# Mutational analysis of a nanobody designed against the RQC P-site tRNA stabilizing factor

The starting design was a 121-residue nanobody (VHH), modelled against a surface of loops, strands and helices on the bacterial RQC P-site tRNA stabilizing factor.

Target sequence: MRIDKYLKLTRIIKRRTIAQEACDQGRVSINDKVAKASTNVNMGDIIQIQFGEKLLKYEVLDIKEHVKKEDTESLYRML

Starting nanobody sequence: EVQLVESGGGVVQPGGSLRLSCAASGFTIGDDTMSWVRQAPGKGPEWVSSILETHDETLYADSVKGRFTISRDNSKNTLYLQMNSLRPEDTALYYCARDRLFGEPEDIDVSSQGTLVTVSS

Folding the sequences together gives this model.
């Protein structure tokens, strides 16, 4: 699954166009490597998002094409 | 029309508390990342706190962590900042903002006009 889709589906970044822009600006990394919006995510990956001076980290726990809004938090663990 | 209106500022003694409110109209406050930003006299804007669209996760600047609490009430479409243990250096114009999830002042697409908080003896 593309990271921009994963960020939207998990609601880490609800708008896919904003997720794409974050990747294009180099603010999103997977396993310490800057990701493109088209980069695939794998189970156990560490996603990092630069939020100003804060670095947000999320561990990929599950990858599903369809998930209920209330269940999206089960797909990742905030570190 | 998208609008943010803040209230709750005023003058308070050091060690005191204030609660700021920010009422939103034209959008659902729970669907977006919301931030509080402050600007001290003669200084640039300083990020204070955010509540993320991601399951209401909260972030704080180190200078306010443990003293300030950001929250929102989606039924009232209102954002709050509870400020405790206030210090003179917290004196600033405080405003709320809708943040595009980048945490930079230039990434704000809607902001309120601001409410003055003065902490002095």
């Amino acid at each position: 699954m593309r990271i921009d889709k994963y960020l939207k589906l998990t609601r880490i970044i609800k708008r896919r166009t904003i997720a794409q822009e974050a990747c294009d600006q180099g603010r999103v990394s997977i396993n310490d490597k800057v990701a493109k919006a088209s980069t695939n995510v794998n189970m156990g990956d560490i996603i990092q998002i630069q939020f100003g001076e804060k670095l947000l980290k999320y561990e990929v726990l599950d990858i599903k094409e369809h998930v209920k809004k209330e269940d999206t938090e089960s797909l990742y663990r905030m570190l | 029309e998208v609008q943010l209106v803040e209230s709750g500022g005023g003058v308070v003694q050091p060690g005191g508390s204030l609660r700021l409110s920010c009422a939103a109209s034209g959008f659902t406050i729970g669907d977006d990342t919301m931030s509080w930003v402050r600007q001290a006299p003669g200084k640039g804007p300083e990020w204070v706190s955010s509540i993320l669209e991601t399951h209401d996760e909260t972030l704080y600047a180190d200078s306010v962590k443990g003293r300030f609490t950001i929250s929102r009430d989606n039924s009232k479409n209102t954002l709050y900042l509870q400020m405790n243990s206030l210090r003179p250096e917290d004196t600033a114009l405080y405003y709320c903002a809708r943040d595009r999830l980048f945490g930079e002042p230039e990434d704000i697409d809607v902001s309120s006009q601001g409410t003055l908080v003065t902490v002095s003896s």

Every structure and every effect on binding described here was computed rather than measured. Residues are numbered sequentially along each chain, not by an antibody convention, and all mutations were made in the binder.

In the starting complex, binder residues T33, S50, L52, L59 and L101 gathered around target F51, while binder F102 lay against target E21, A22 and R27. Binder E53 and T54 formed hydrogen bonds to the backbone of the target loop spanning R11 to K14. Salt bridges joined binder D31, D32, D62 and D107 to target K14, R15, K54 and R27, respectively, and binder R100 to target E21. This design was the first parent sequence, the running best against which each mutation was compared.

## Round 1: E53W

E53W ranked about level with the parent sequence and was not kept. The glutamate had rested against target K14 and hydrogen-bonded to its backbone. Tryptophan gave up that bond but spread across target R11, I13 and K14, while binder T54 lost its hydrogen bond to target I12. The broader contact may have compensated for the missing polar interactions.

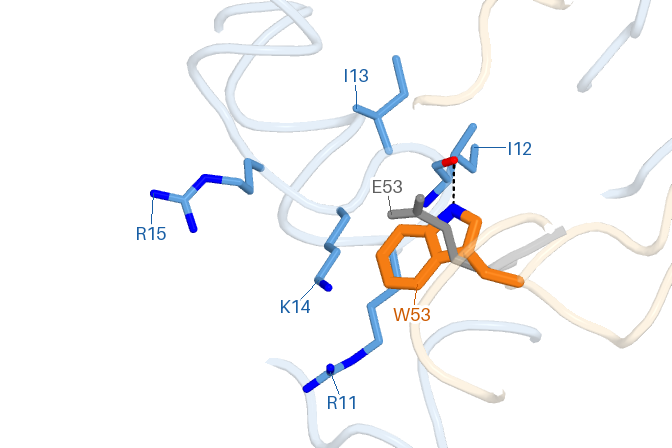
E53W beside target R11 to R15, with the old side chain in gray, the new one in orange and target residues in blue. Dashes in these pictures mark polar contacts in a single prediction; the text follows the consensus of the predictions, so the two can differ.

## Round 2: E104L

The predicted effect of E104L was neutral, leaving the parent sequence unchanged. The glutamate had only grazed target R27 and G52, and leucine settled against G52. Glycine offers little surface to a hydrophobic side chain, which may be why the closer contact brought no benefit.

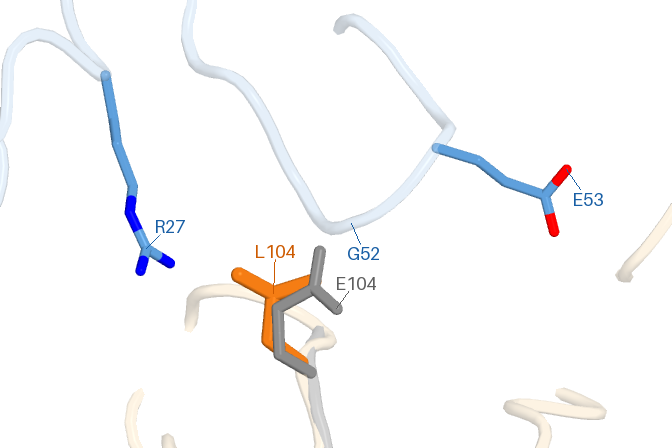
E104L with target R27, G52 and E53.

## Round 3: L101F

L101F was predicted to stabilize the complex greatly and entered the parent sequence. Leucine had contacted target I13 and F51; phenylalanine kept both and also reached L56. The larger, flat ring probably filled this hydrophobic patch more completely. Nearby, target R27 lost its salt bridge with binder D107 and gained contact with binder E104.

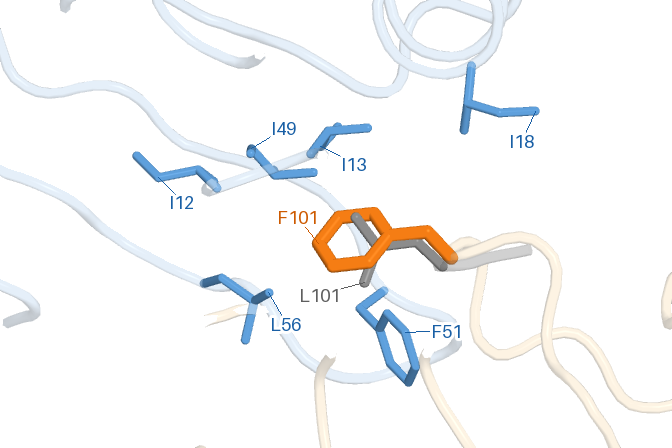
L101F among target I13, I49, F51 and L56.

## Round 4: H55R

H55R made no appreciable difference to the ranking, so the parent sequence kept histidine in this round. Histidine had touched target E73 and Y76, with a hydrogen bond to the latter. Arginine bonded to the backbone of both, formed a salt bridge with E73 and extended to M78. These richer contacts did not explain the unchanged rank.

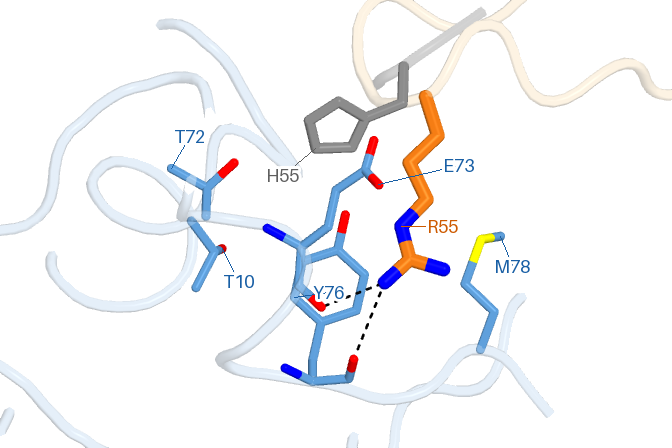
H55R with target T72, E73, Y76 and M78.

## Round 5: D32Y

D32Y had a positive predicted effect and was carried forward alongside L101F. The aspartate's salt bridge with target R15 gave way to tyrosine lying against the same arginine. An aromatic ring suits arginine's flat, charged end and is less costly to remove from water than a carboxylate, which may account for the gain. Other contacts shifted too: binder T54 reached target Y58, binder D99 met target F51, and binder F101 exchanged target F51 for I49.

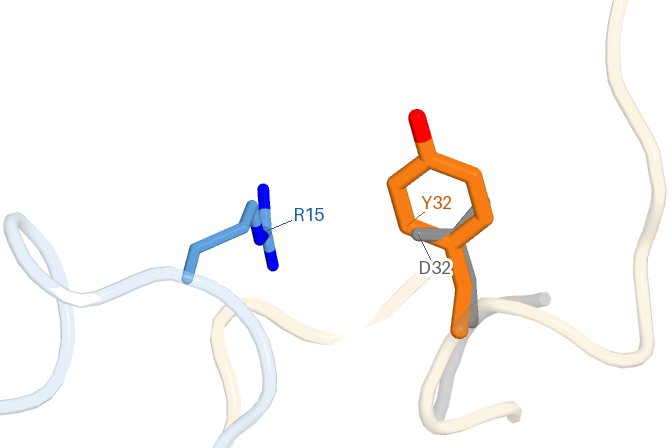
D32Y next to target R15.

## Round 6: G30V

With G30V the design ranked much as before, and glycine was retained. The glycine backbone had formed a hydrogen bond to target K14, whereas valine scarcely reached that residue. The bond therefore seemed dispensable.

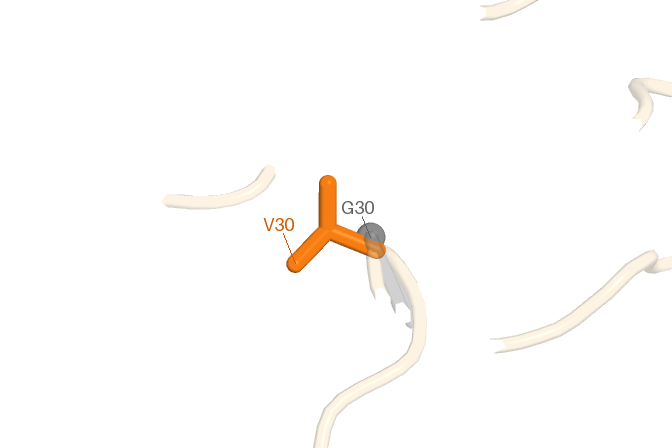
G30V, with no target residue near enough to be drawn.

## Round 7: T33V

T33V ranked far lower than the parent sequence and was discarded. Both side chains contacted target F51, and they differ only in a methyl replacing a hydroxyl. However, binder T54 lost its hydrogen bond to target I12 and its contact with Y58, and binder D99 parted from target F51. The hydroxyl may have helped organize the binding loops, although these shifts did not clearly account for so large a penalty.

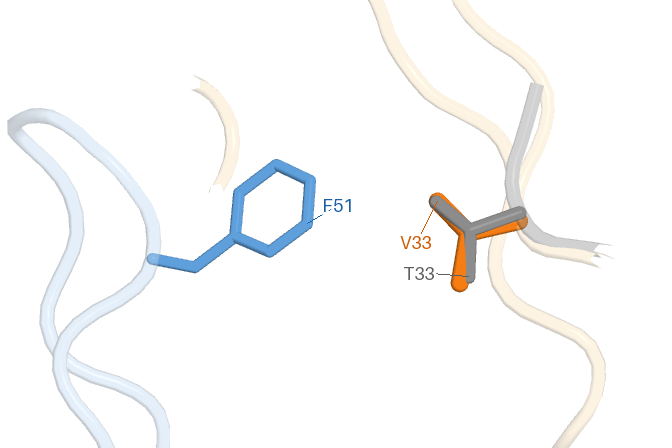
T33V beside target F51.

## Round 8: R100K

The predicted effect of R100K was negative, so arginine stayed. Lysine preserved the salt bridge with target E21 and added contact with I18, but binder D107 now lay close to the similarly charged target E21. Positive charge alone was apparently insufficient, perhaps because arginine's broad guanidinium group pairs with a carboxylate in a way that lysine's amine cannot.

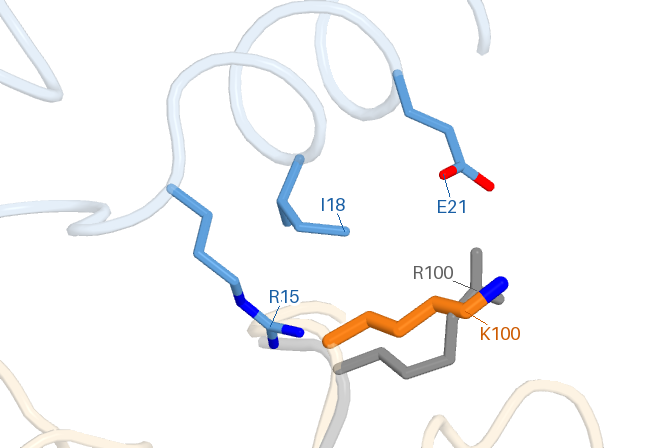
R100K with target R15, I18 and E21.

## Round 9: F101I

F101I was predicted to destabilize the complex severely and was dropped. Phenylalanine had nestled among target I13, I49 and L56, but the isoleucine variant could not be placed reliably, leaving its contacts unknown. Together with the lower rank of the original leucine, this suggested that the patch called for more than a medium-sized aliphatic side chain.

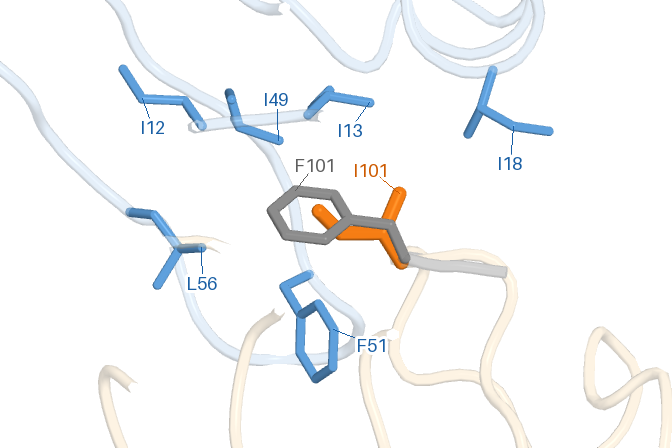
The F101I site with target I13, I49, F51 and L56.

## Round 10: D99W

D99W also ranked far lower and was not adopted. Aspartate had sat against target F51, whereas no trustworthy arrangement of the complex emerged with tryptophan. With several binder side chains already surrounding F51, there may have been no room for an indole ring.

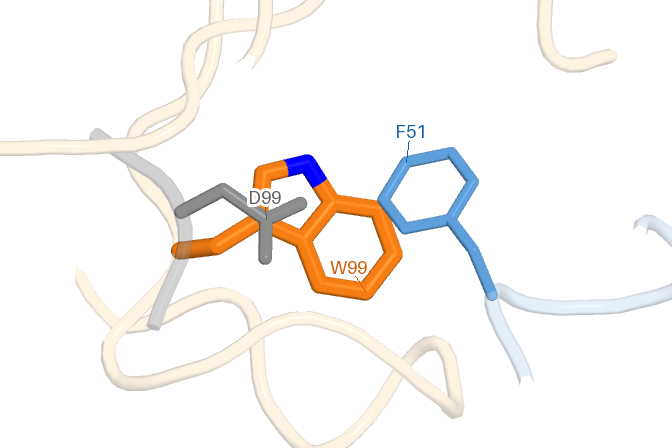
The D99W site with target F51.

## Round 11: F101W

F101W neither raised nor lowered the ranking appreciably, and phenylalanine remained in the parent sequence. Tryptophan kept the contacts with target I13, I49 and L56, added F51 and hydrogen-bonded to the I12 backbone. Meanwhile, binder T54 and D99 lost touch with target Y58 and F51, respectively. The patch appeared to accept either aromatic ring, with no net reward for the larger one.

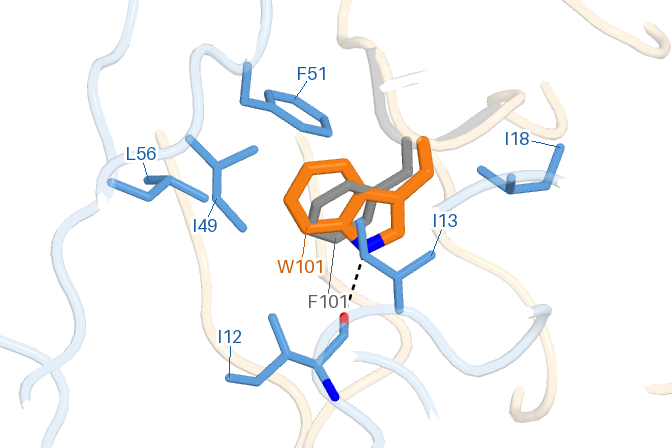
F101W among target I12, I13, I49, F51 and L56.

## Round 12: D99Y

D99Y was predicted to destabilize the complex and was set aside. Tyrosine abandoned the aspartate's contact with target F51 and only brushed R15, while binder F101 lost its contacts with target I49 and L56. As with tryptophan, a bulky residue seemed to fit poorly at position 99, here perhaps by unseating the nearby phenylalanine.

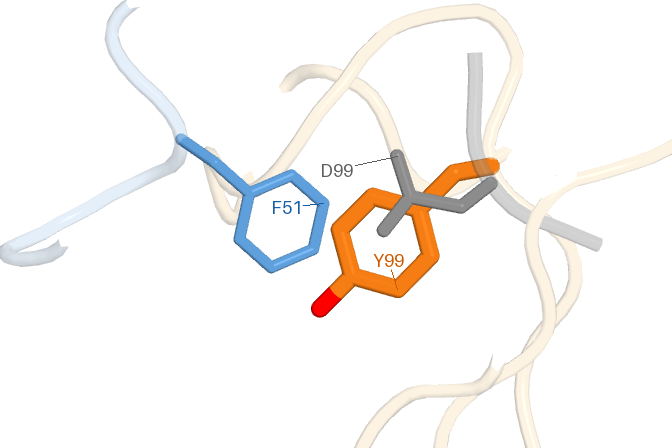
D99Y shown with target F51.

## Round 13: T54L

T54L had a strongly negative predicted effect, and threonine was kept. Threonine had contacted target I12 and Y58 while hydrogen-bonding to the I12 backbone. Leucine retained both contacts without the bond and also reached target Y76, which binder H55 no longer touched. Because the same bond had been lost harmlessly with E53W, crowding by the larger side chain probably contributed.

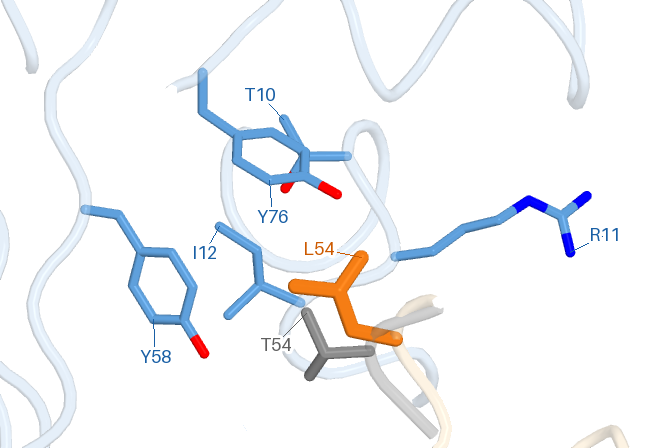
T54L with target I12, Y58 and Y76.

## Round 14: E53D

The E53D variant ranked far lower and went no further. Aspartate, one methylene shorter than glutamate, still touched target K14 but no longer bonded to its backbone. Binder Y32, T54 and D99 also lost their respective contacts with target R15, Y58 and F51. Since tryptophan had been tolerated without that bond, the position seemed to need enough reach either to bond with the loop or to cover it.

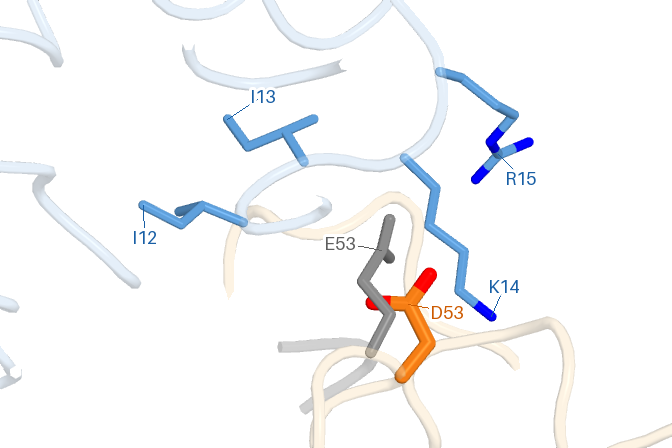
E53D beside target I12, I13, K14 and R15.

## Round 15: R100I

A large destabilization was predicted for R100I, and the parent sequence stood. Isoleucine could not replace the arginine's salt bridge with target E21, and the variant's placement was too uncertain for contacts to be assigned. The order of arginine, then lysine, then isoleucine suggested that both charge and side-chain shape mattered here.

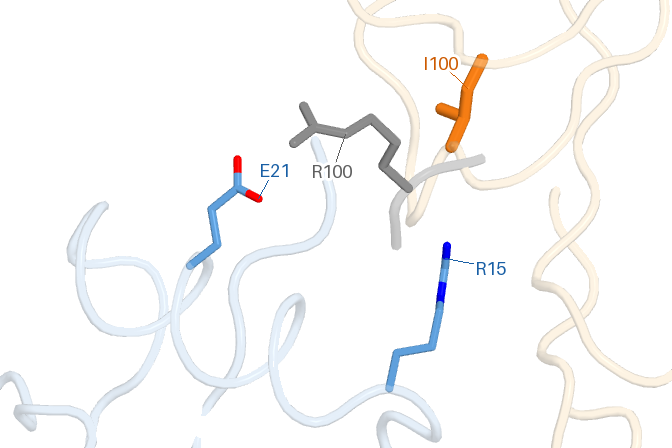
R100I laid onto the pose of the parent design, with target R15 and E21.

## Round 16: D31Y

D31Y was neutral in its predicted effect and was not carried forward. A salt bridge with target K14 was replaced by tyrosine resting along that lysine. The exchange resembled D32Y, but here the ionic and aromatic contacts appeared to be of similar value.

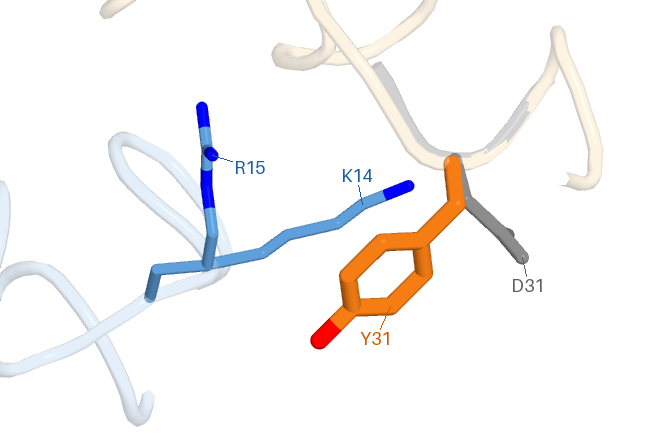
D31Y near target K14 and R15.

## Round 17: E104M

E104M left the ranking essentially where it was, so glutamate stayed. In this parent, the glutamate formed a salt bridge with target R27, while methionine made only glancing contact with R27 and G52. As with the earlier leucine, the position seemed to contribute little, possibly because water competed for the charged groups.

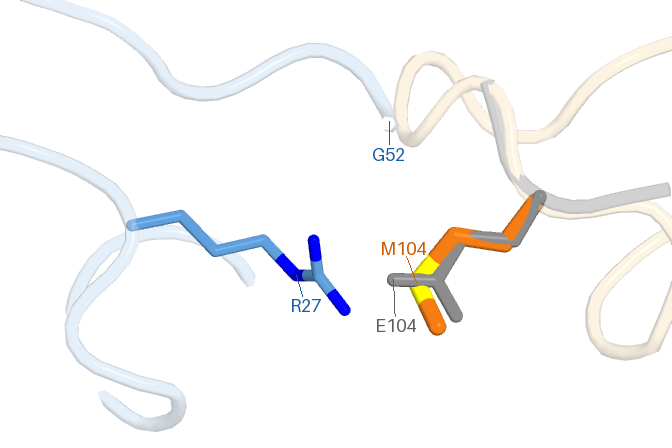
E104M with target R27 and G52.

## Round 18: T54P

T54P ranked far lower and was rejected. Proline touched target R11 in place of I12 and Y58 and lacked the threonine's hydrogen bond. Neighboring binder E53 also left target K14 to form a salt bridge with R11. Proline's constrained backbone probably reshaped this binder loop, disturbing both residues at once.

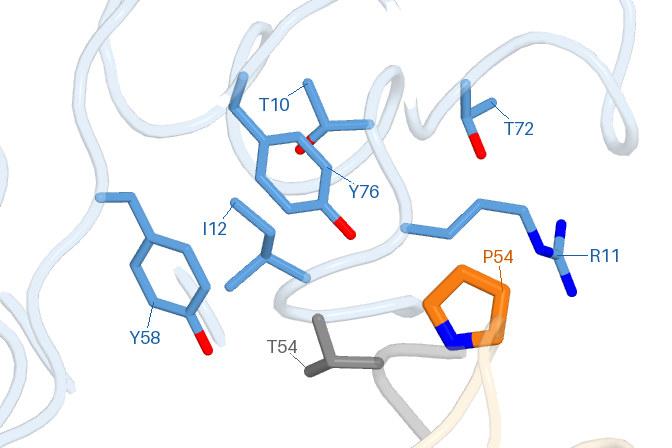
T54P with target R11, I12, Y58 and Y76.

## Round 19: H55R

Made again in the parent sequence that now carried D32Y, H55R ranked far higher and was adopted. Histidine had hydrogen-bonded to target T72 and Y76 and lain against E73 and Y76. Arginine gave up those bonds but kept the packing, extended it to M78 and formed a salt bridge with E73. Binder L52 also gained contact with target L56, and the binder F102 backbone bonded to target R27.

A long side chain with a cationic tip plausibly suited this mix of hydrophobic and acidic residues. Yet arginine had made similar contacts in round 4 without benefit. The two parents differed only by D32Y, which suggested a dependence on background, although the contacts did not reveal its mechanism.

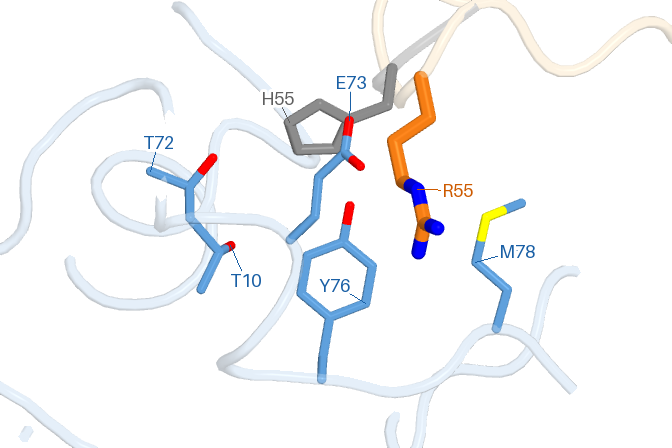
H55R beside target T10, T72, E73, Y76 and M78.

## The resulting design: D32Y/H55R/L101F

The best design overall carried D32Y/H55R/L101F. It ranked far higher than the starting nanobody, and its interface was predicted with confidence.

Final nanobody sequence: EVQLVESGGGVVQPGGSLRLSCAASGFTIGDYTMSWVRQAPGKGPEWVSSILETRDETLYADSVKGRFTISRDNSKNTLYLQMNSLRPEDTALYYCARDRFFGEPEDIDVSSQGTLVTVSS

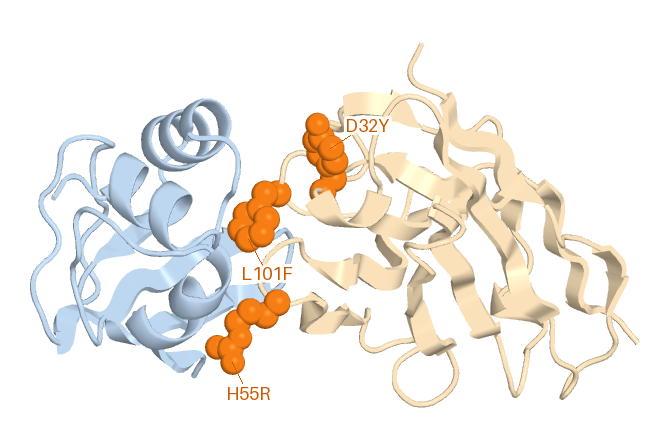
The whole final complex, with the target in pale blue, the binder in pale orange and the side chains that differ from the start as orange spheres.

## What this target wants from a binder

The predictions favored an aromatic residue at binder position 101, either phenylalanine or tryptophan, against target I13, I49 and L56. Around it, they favored arginine at 100 to pair with target E21, tyrosine at 32 against target R15 and, with that tyrosine present, arginine at 55 across target E73, Y76 and M78. Binder F102 and the W47, S50, L52 and L59 cluster around target F51 also formed much of the modelled interface, but were never varied.

Along the target loop from R11 to K14, the preferred binder residues were threonine at 54 and a side chain with reach, glutamate or tryptophan, at 53. Binder positions 30, 31 and 104 tolerated the substitutions tried without gaining from them. The predictions disfavored leucine or isoleucine at 101, bulky aromatics at 99, leucine or proline at 54, and uncharged isoleucine at 100. They also argued against T33V, E53D and R100K, each of which kept its main target partner yet ranked lower, so chemical similarity alone was a poor guide to a safe mutation.